Fitting a minibinder to the edge of a DUF1893 domain

An exposed protein edge poses an awkward chemical problem. Its backbone groups and charged side chains are already comfortable in water, so a binder must replace that water with well-placed partners while covering the greasy patches in between. The target here was a DUF1893 domain-containing protein from the TACK group, and the binder was a helical design of 67 residues.

Target sequence: MQDLRLAKLRLKERDLTLVIVKEGKVIFETKPQGISDFLQAIEKFGKRLVASSVADKIVGAAAAMLCAYSEVASVFAVTISEKGIKVLESNDIFYQFEFCVPKILNYDRTDICPFEKLAAGSRDPKEAYVKLKSFAESSIQ

Starting binder: MPNEDALDPDLRQLVRQYRARYERRKAAGDDAGADHVIRRYREVAANSPGSLGLLSRTIERMIRGNA

The predicted pose of the binder on its target:
């Protein structure tokens, strides 16, 4: 609880999009919105993410799958999707949120976010991680 | 032993989430899944020093429904 409260407070006070707390310390924070920054945290910290606490501005299926893949203990979301909740529930992650929406859309609200489509098509967190990482790497190019 | 309504709001939410998961696994006959739910709760408890540490077994009993 204390680590999750720290992550939430840091997210809101600094107007960030992602904060990760481990053992009472903020180990990762970022302001740009995007699943790519969560992927960077996974690559940088690896097993240090186990049992960590995550605060995130928007949690859909993609972010929830990355939390499950990383074995995160607790998640706070400003906005969470119905599919994000299902992923966190099936992986027994503690979660809190302020707002729930049916789907995470692109900026124009014309279609489902590409990362959400990839996560929704995945059978488990490992498959989701591989697909999301591959997509993010191809988009950098 | 304090009842669920006497807990602070965050602890009450913790109990409600893990009890619902535990009950669903037990109702489905999935004892291994129910044990997994308890292990995941214990990870959250370990990250919450102080009063949750002292109440950890009491809260676990609330999750199991053996109050």
């Amino acid at each position: 609880m204390q680590d999750l409260r720290l992550a939430k407070l840091r997210l809101k006070e600094r107007d960030l999009t992602l904060v990760i707390v481990k053992e009472g310390k903020v180990i990762f924070e970022t302001k740009p919105q995007g699943i790519s920054d969560f992927l960077q945290a996974i690559e940088k910290f690896g097993k240090r993410l186990v049992a960590s606490s995550v605060a995130d501005k928007i949690v859909g299926a993609a972010a929830a799958m990355l939390c499950a893949y990383s074995e995160v203990a607790s998640v706070f979301a400003v906005t969470i999707s119905e599919k994000g909740i299902k992923v966190l529930e099936s992986n027994d992650i503690f979660y809190q949120f302020e707002f729930c929406v049916p789907k995470i859309l692109n900026y124009d609200r014309t279609d489902i976010c590409p990362f959400e489509k990839l996560a929704a098509g995945s059978r488990d967190p490992k498959e989701a991680y591989v697909k999301l990482k591959s997509f993010a790497e191809s988009s950098i190019q | 032993m304090p009842n669920e309504d006497a807990l602070d709001p965050d602890l009450r939410q913790l109990v409600r989430q893990y009890r619902a998961r535990y009950e669903r696994r037990k109702a489905a006959g999935d004892d291994a899944g129910a044990d997994h739910v308890i292990r995941r709760y214990r990870e959250v408890a370990a990250n919450s020093p102080g009063s949750l540490g002292l109440l950890s077994r009491t809260i676990e009993r609330m999750i199991r429904g053996n109050a």

All structures and binding changes here were computed, not measured. Each mutant was built from and compared with the parent sequence, meaning the best design up to that point.

1. Q17L/E43K changed both of the binder's first two helices. Gln17 had rested on the target's Phe94 and Tyr95, hydrogen bonding to the Tyr95 backbone, while Glu43 grazed the target's Ala51. Relative to the parent sequence, the predicted interaction was far weaker. No reliable pose emerged. Leucine cannot make that side-chain hydrogen bond, though Lys43 may also have contributed.

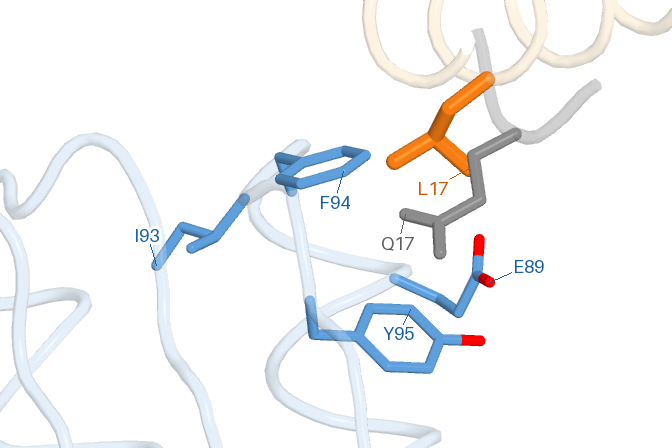
Q17L near the target's Phe94 and Tyr95, with the old side chain gray, the new one orange and target residues blue. Dashes in these pictures mark polar contacts in a single prediction; the text goes by what most predictions agree on, which may be fewer bonds.

2. Q17N shortened the same glutamine by one carbon while keeping its amide. The mutant's modelled binding was sharply diminished, and its placement became uncertain. Reach probably mattered as well as polarity, with asparagine too short to meet the target's Tyr95 backbone.

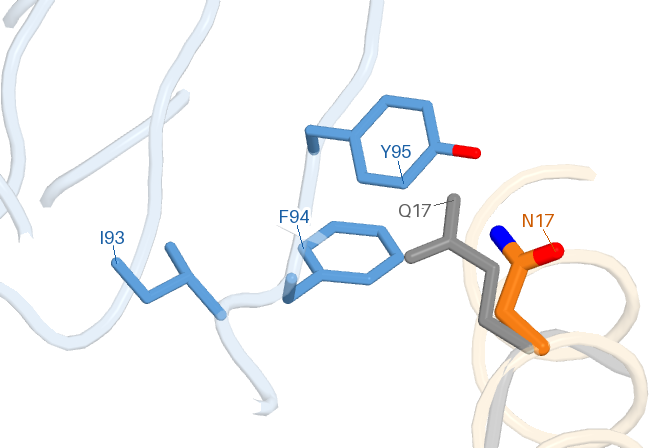
Q17N, laid onto the parent's pose, beside the target's Ile93, Phe94 and Tyr95.

3. Y18I/R25M/N47Q/P49V replaced a tyrosine that hydrogen bonded to the backbone of the target's Asp92 and Phe94, and an arginine paired with Asp92. Asn47 had bonded to the target's Ala51 backbone, and Pro49 had touched its Gln2. The predicted effect on binding was strongly negative. With no dependable pose, the missing hydroxyl and charge were only suspects.

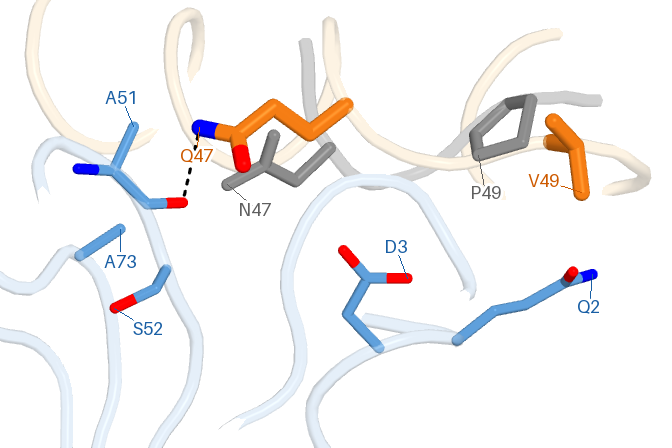
N47Q and P49V near the target's Gln2, Asp3 and Ala51.

4. L11N/Y18E altered Leu11, which brushed the target's Met1, and Tyr18, whose ring lay against the target's Asp92 and Phe94. This variant's predicted engagement faded badly, leaving no convincing pose. Glutamate plausibly suited the site poorly, removing a ring and a hydrogen-bond donor while bringing negative charge near Asp92.

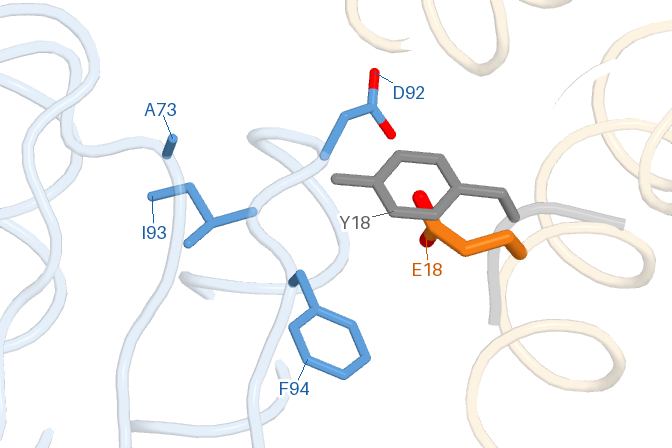
Y18E, laid onto the parent's pose, near the target's Asp92 and Phe94.

5. L11V/Q17K/R25M/L52M changed two leucines that skimmed the target's Met1, along with Gln17 and Arg25, partners of its Tyr95 and Asp92. The expectation was much weaker binding. The binder found no clear position, perhaps because it had given up both the amide and the salt bridge.

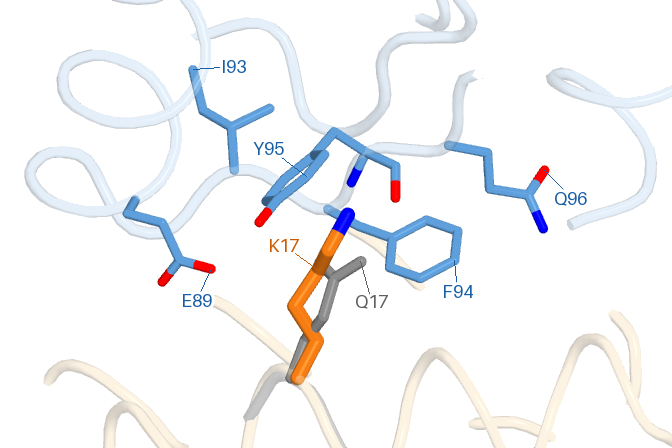
Q17K, laid onto the parent's pose, beside the target's Phe94, Tyr95 and Gln96.

6. D8N/R40Q/N47R/S48K replaced Asp8, which paired with the target's Arg5, and residues that hydrogen bonded to the target backbone at Val72, Ala51 and Met1, respectively. The computed binding call was a large loss. No trustworthy pose remained, and the damage could not be assigned to one substitution.

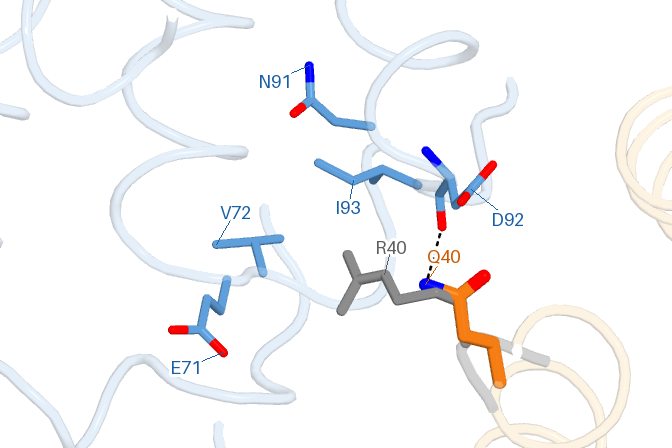
R40Q near the target's Glu71, Val72 and Asp92.

7. D8F/R25E changed residues that formed salt bridges with the target's Arg5 and Asp92, respectively. The predicted interaction was far weaker than the parent's. Neither new side chain held a steady contact, and the binder's Tyr18 lost its packing against Asp92. Phenylalanine offered Arg5 no countercharge, and Glu25 probably repelled Asp92.

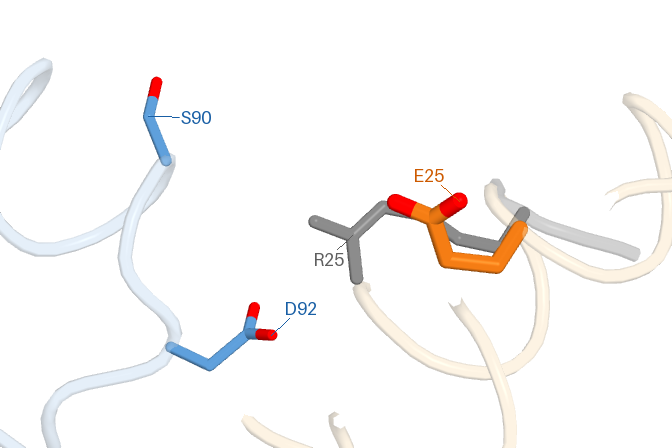
R25E beside the target's Ser90 and Asp92.

8. R40K changed the second-helix arginine that hydrogen bonded to the target's Val72 backbone and leaned on its Asp92. Modelled binding was enhanced, and this mutant became the parent sequence. Lysine kept both contacts, while the binder's Arg21 gained a bond to the Asp92 backbone and Glu43 settled against the target's Ala51. A slimmer cation may have let the helices seat better.

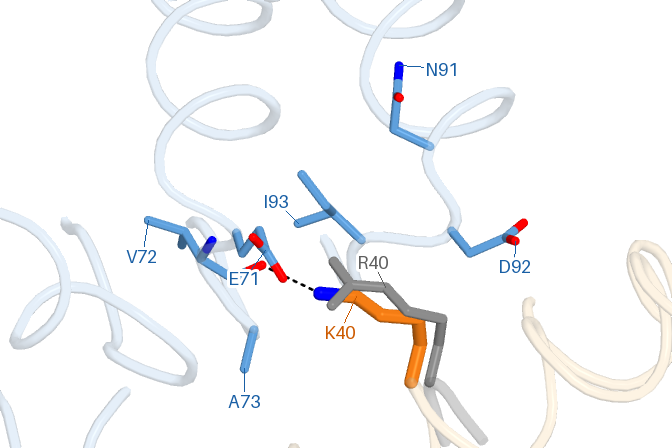
R40K among the target's Glu71, Val72, Ala73 and Asp92.

9. Q13E/L52N replaced Gln13, which touched the target's Phe94 and hydrogen bonded to its Gln96, and Leu52, now without a steady target contact. The predicted effect was positive, and both substitutions were carried forward. Glu13 kept Phe94 but lost the hydrogen bond, and Asn52 made no lasting contact. The binder's Leu11, Leu14 and Val44 gained packing against the target's Met1, while Ser48 lost it and Asn47 released the target's Ala51. This rearrangement may have helped, but neither substitution could be credited alone.

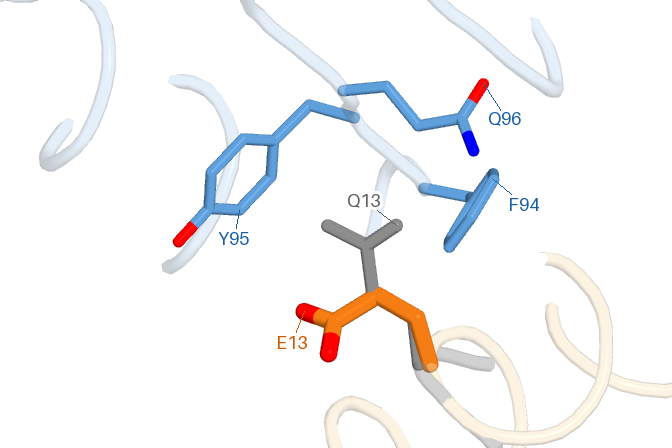
Q13E beside the target's Phe94, Tyr95 and Gln96.

10. K40V/P49E changed the lysine at the target's Val72 and Asp92, and the proline at its Gln2. The variant's predicted engagement fell steeply. Val40 still touched Asp92 but could not bond to Val72, Glu49 held no contact, and the binder's Tyr18 lost its bond to the target's Phe94 backbone. Losing a long cation beside Asp92 was one plausible cause, and loosening the loop was another.

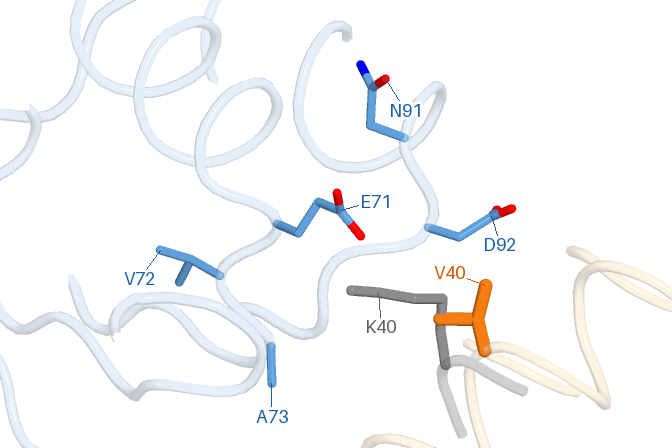
K40V near the target's Val72, Ala73 and Asp92.

11. E13M/Q17M put methionines in place of two polar residues lying against the target's Phe94. Binding was expected to weaken greatly, and no credible pose was found. Methionine can suit an aromatic neighbour, but it could not reproduce Gln17's bond to the target's Tyr95 backbone, a likely problem again.

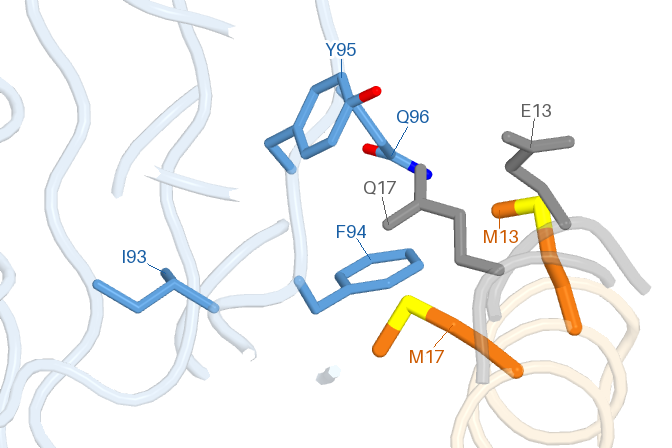
Q17M and E13M beside the target's Phe94, Tyr95 and Gln96.

12. D8A/L14N/E43D/S48R replaced Asp8, paired with the target's Arg5, and Leu14, nestled against its Met1 and Phe94. Glu43 had grazed the target's Ala51 and Ala73, and Ser48 had bonded to its Met1 backbone. The predicted call was a heavy loss, with the pose unresolved. A polar asparagine between greasy side chains was one of several possible reasons.

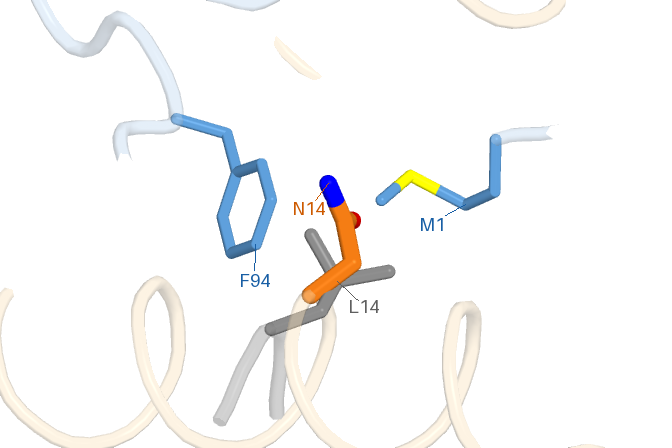
L14N by the target's Met1 and Phe94.

13. R21K/S48W changed Ser48, at the target's Met1, and Arg21, which touched its Asp92, paired with Glu89 and bonded to the Ile93 backbone. Relative to the parent sequence, the modelled interaction was weaker. Lys21 paired with both acids but missed Ile93. Trp48 lay against Met1 without the hydrogen bond, while the binder's Leu11 and Leu14 lost their packing there, possibly crowded out.

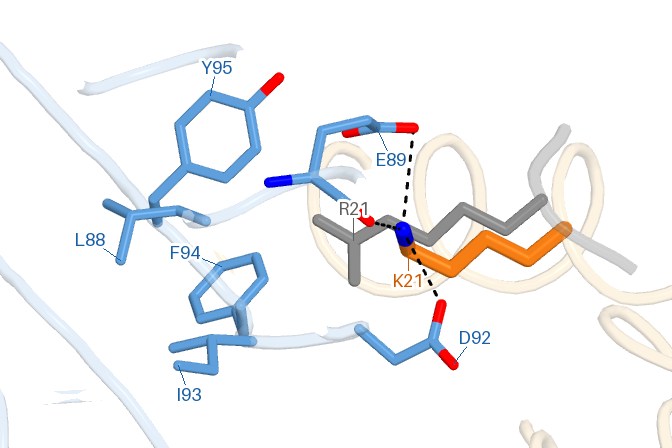
R21K among the target's Glu89, Asp92 and Ile93.

14. E43Q removed the charge from a side chain that only skimmed the target's Ala51 and Ala73. Predicted binding was essentially preserved, and the parent sequence stayed. Glutamine made the same light contacts, suggesting that the charge did little there.

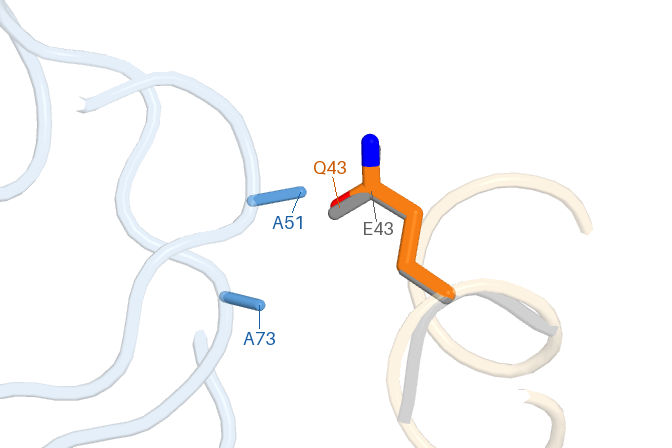
E43Q beside the target's Ala51 and Ala73.

15. V37I/S48Y enlarged Val37, which brushed the target's Asp92, and Ser48, bonded to its Met1 backbone. The computed effect on binding was negative. Ile37 met Asp92 and Tyr48 met the target's Gln2, but the binder's Leu11 and Leu14 slipped from Met1 and Tyr18 lost its packing against Asp92. The same losses had accompanied Trp48, hinting that bulk at this position shifted the binder.

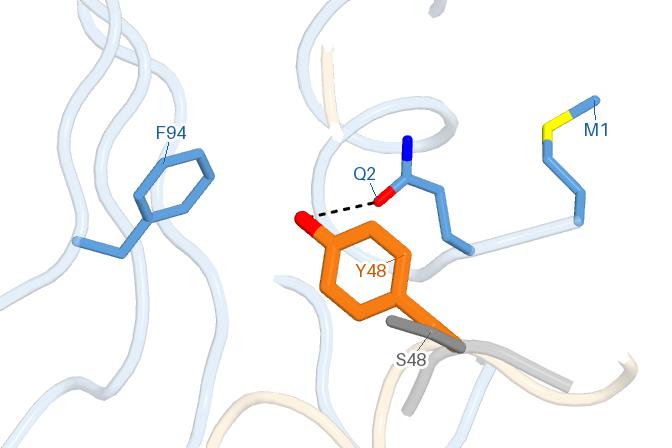
S48Y near the target's Met1, Gln2 and Phe94.

16. D10M/R21L/R25N/N47S replaced Asp10, partner of the target's Arg5 and Gln96, and the arginines paired with its Glu89 and Asp92. Asn47 by now hydrogen bonded along the target's Met1, Gln2 and Asp3. Predicted engagement dropped drastically, and no firm pose survived. Stripping charge pairs from both ends of the first helix was probably too costly.

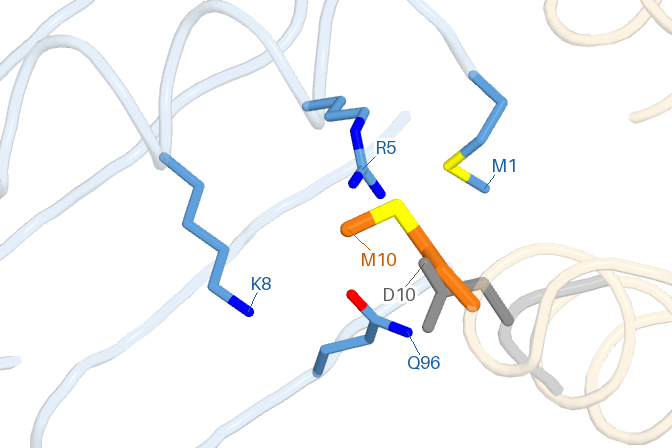
D10M near the target's Met1, Arg5, Lys8 and Gln96.

17. L11D put an acid in place of a leucine resting on the target's Met1. Binding was expected to be about unchanged, and the substitution was not kept. Asp11 only grazed Met1, while the binder's Asn47 gained packing there and both Val44 and Asn47 lost hydrogen bonds to its backbone. Leu11's contact appeared dispensable.

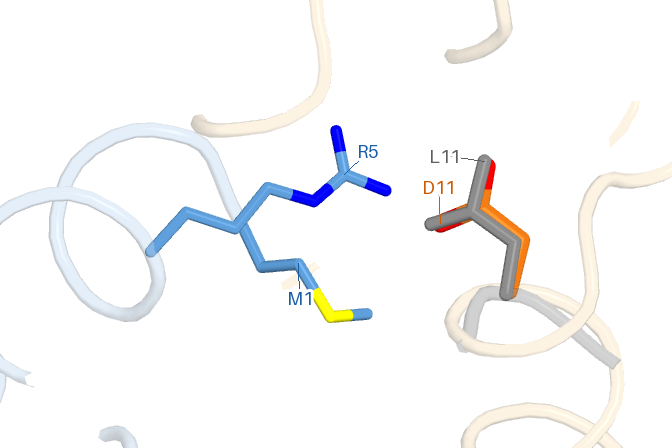
L11D beside the target's Met1 and Arg5.

18. L11D/E43Q/N52R/T58I combined the substitutions near the target's Met1 and its Ala51 and Ala73 with two at third-helix residues lacking steady target contact. The predicted call was a gain, and all four were kept. Gln43 sat more closely on the alanines, Asp11 skimmed Met1, and the binder's Val44 moved from Met1 to the target's Phe94. Arg52 and Ile58 made no steady contact. Since L11D and E43Q had each been neutral alone, the gain may have come from the third helix or the combination, but the contacts did not settle it.

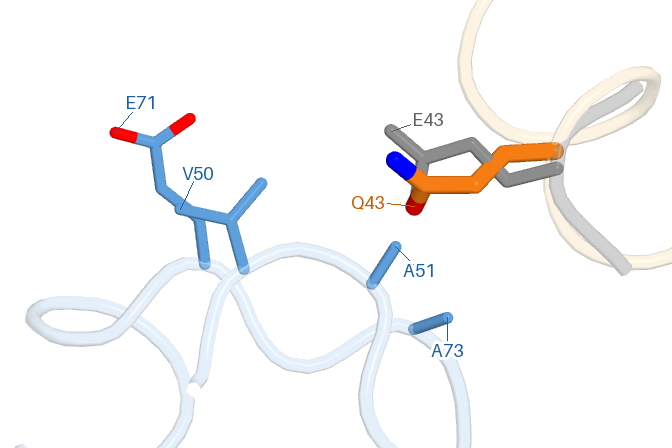
E43Q near the target's Val50, Ala51, Glu71 and Ala73.

That mutant was the best overall, with a confidently modelled interface and predicted binding far better than at the start. It carried L11D/Q13E/R40K/E43Q/L52R/T58I.

Final binder: MPNEDALDPDDRELVRQYRARYERRKAAGDDAGADHVIRKYRQVAANSPGSRGLLSRIIERMIRGNA

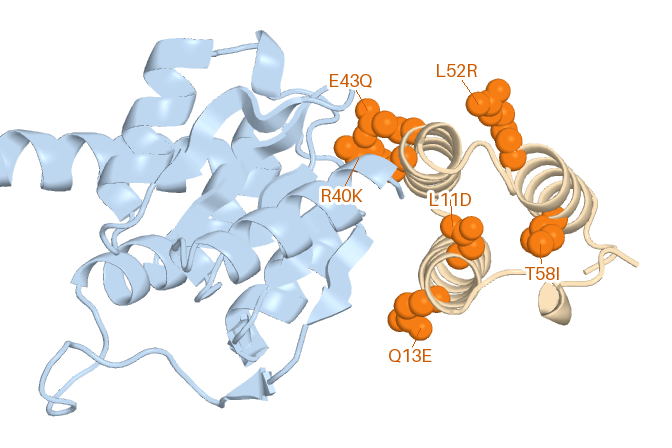
The final complex, with the target pale blue, the binder pale orange and side chains that differ from the start as orange spheres.

The predictions favored a binder that read the target's exposed backbone from Asp92 to Tyr95. The clearest preference was for glutamine at binder position 17, long enough to reach Tyr95. Beside it, Tyr18 supplied a ring and a hydrogen-bond donor, while Leu14 covered the target's Met1 and Phe94. Around these, the favored designs matched charges: the binder's Arg21, Arg24 and Arg25 faced the target's Glu89 and Asp92, and its Asp8 and Asp10 faced the target's Arg5. Lysine was preferred to arginine at binder position 40, although its Val72 bond was absent from the final model. The binder's Asn47 and small Ser48 held the target's N-terminus, while positions 11 and 43 tolerated Asp and Gln.

The predictions argued against shortening or replacing the binder's Gln17, putting acids at its positions 18 or 25, removing salt bridges, or adding bulk at position 48. Apart from Q17N, those warnings came from combined substitutions and remained inferences.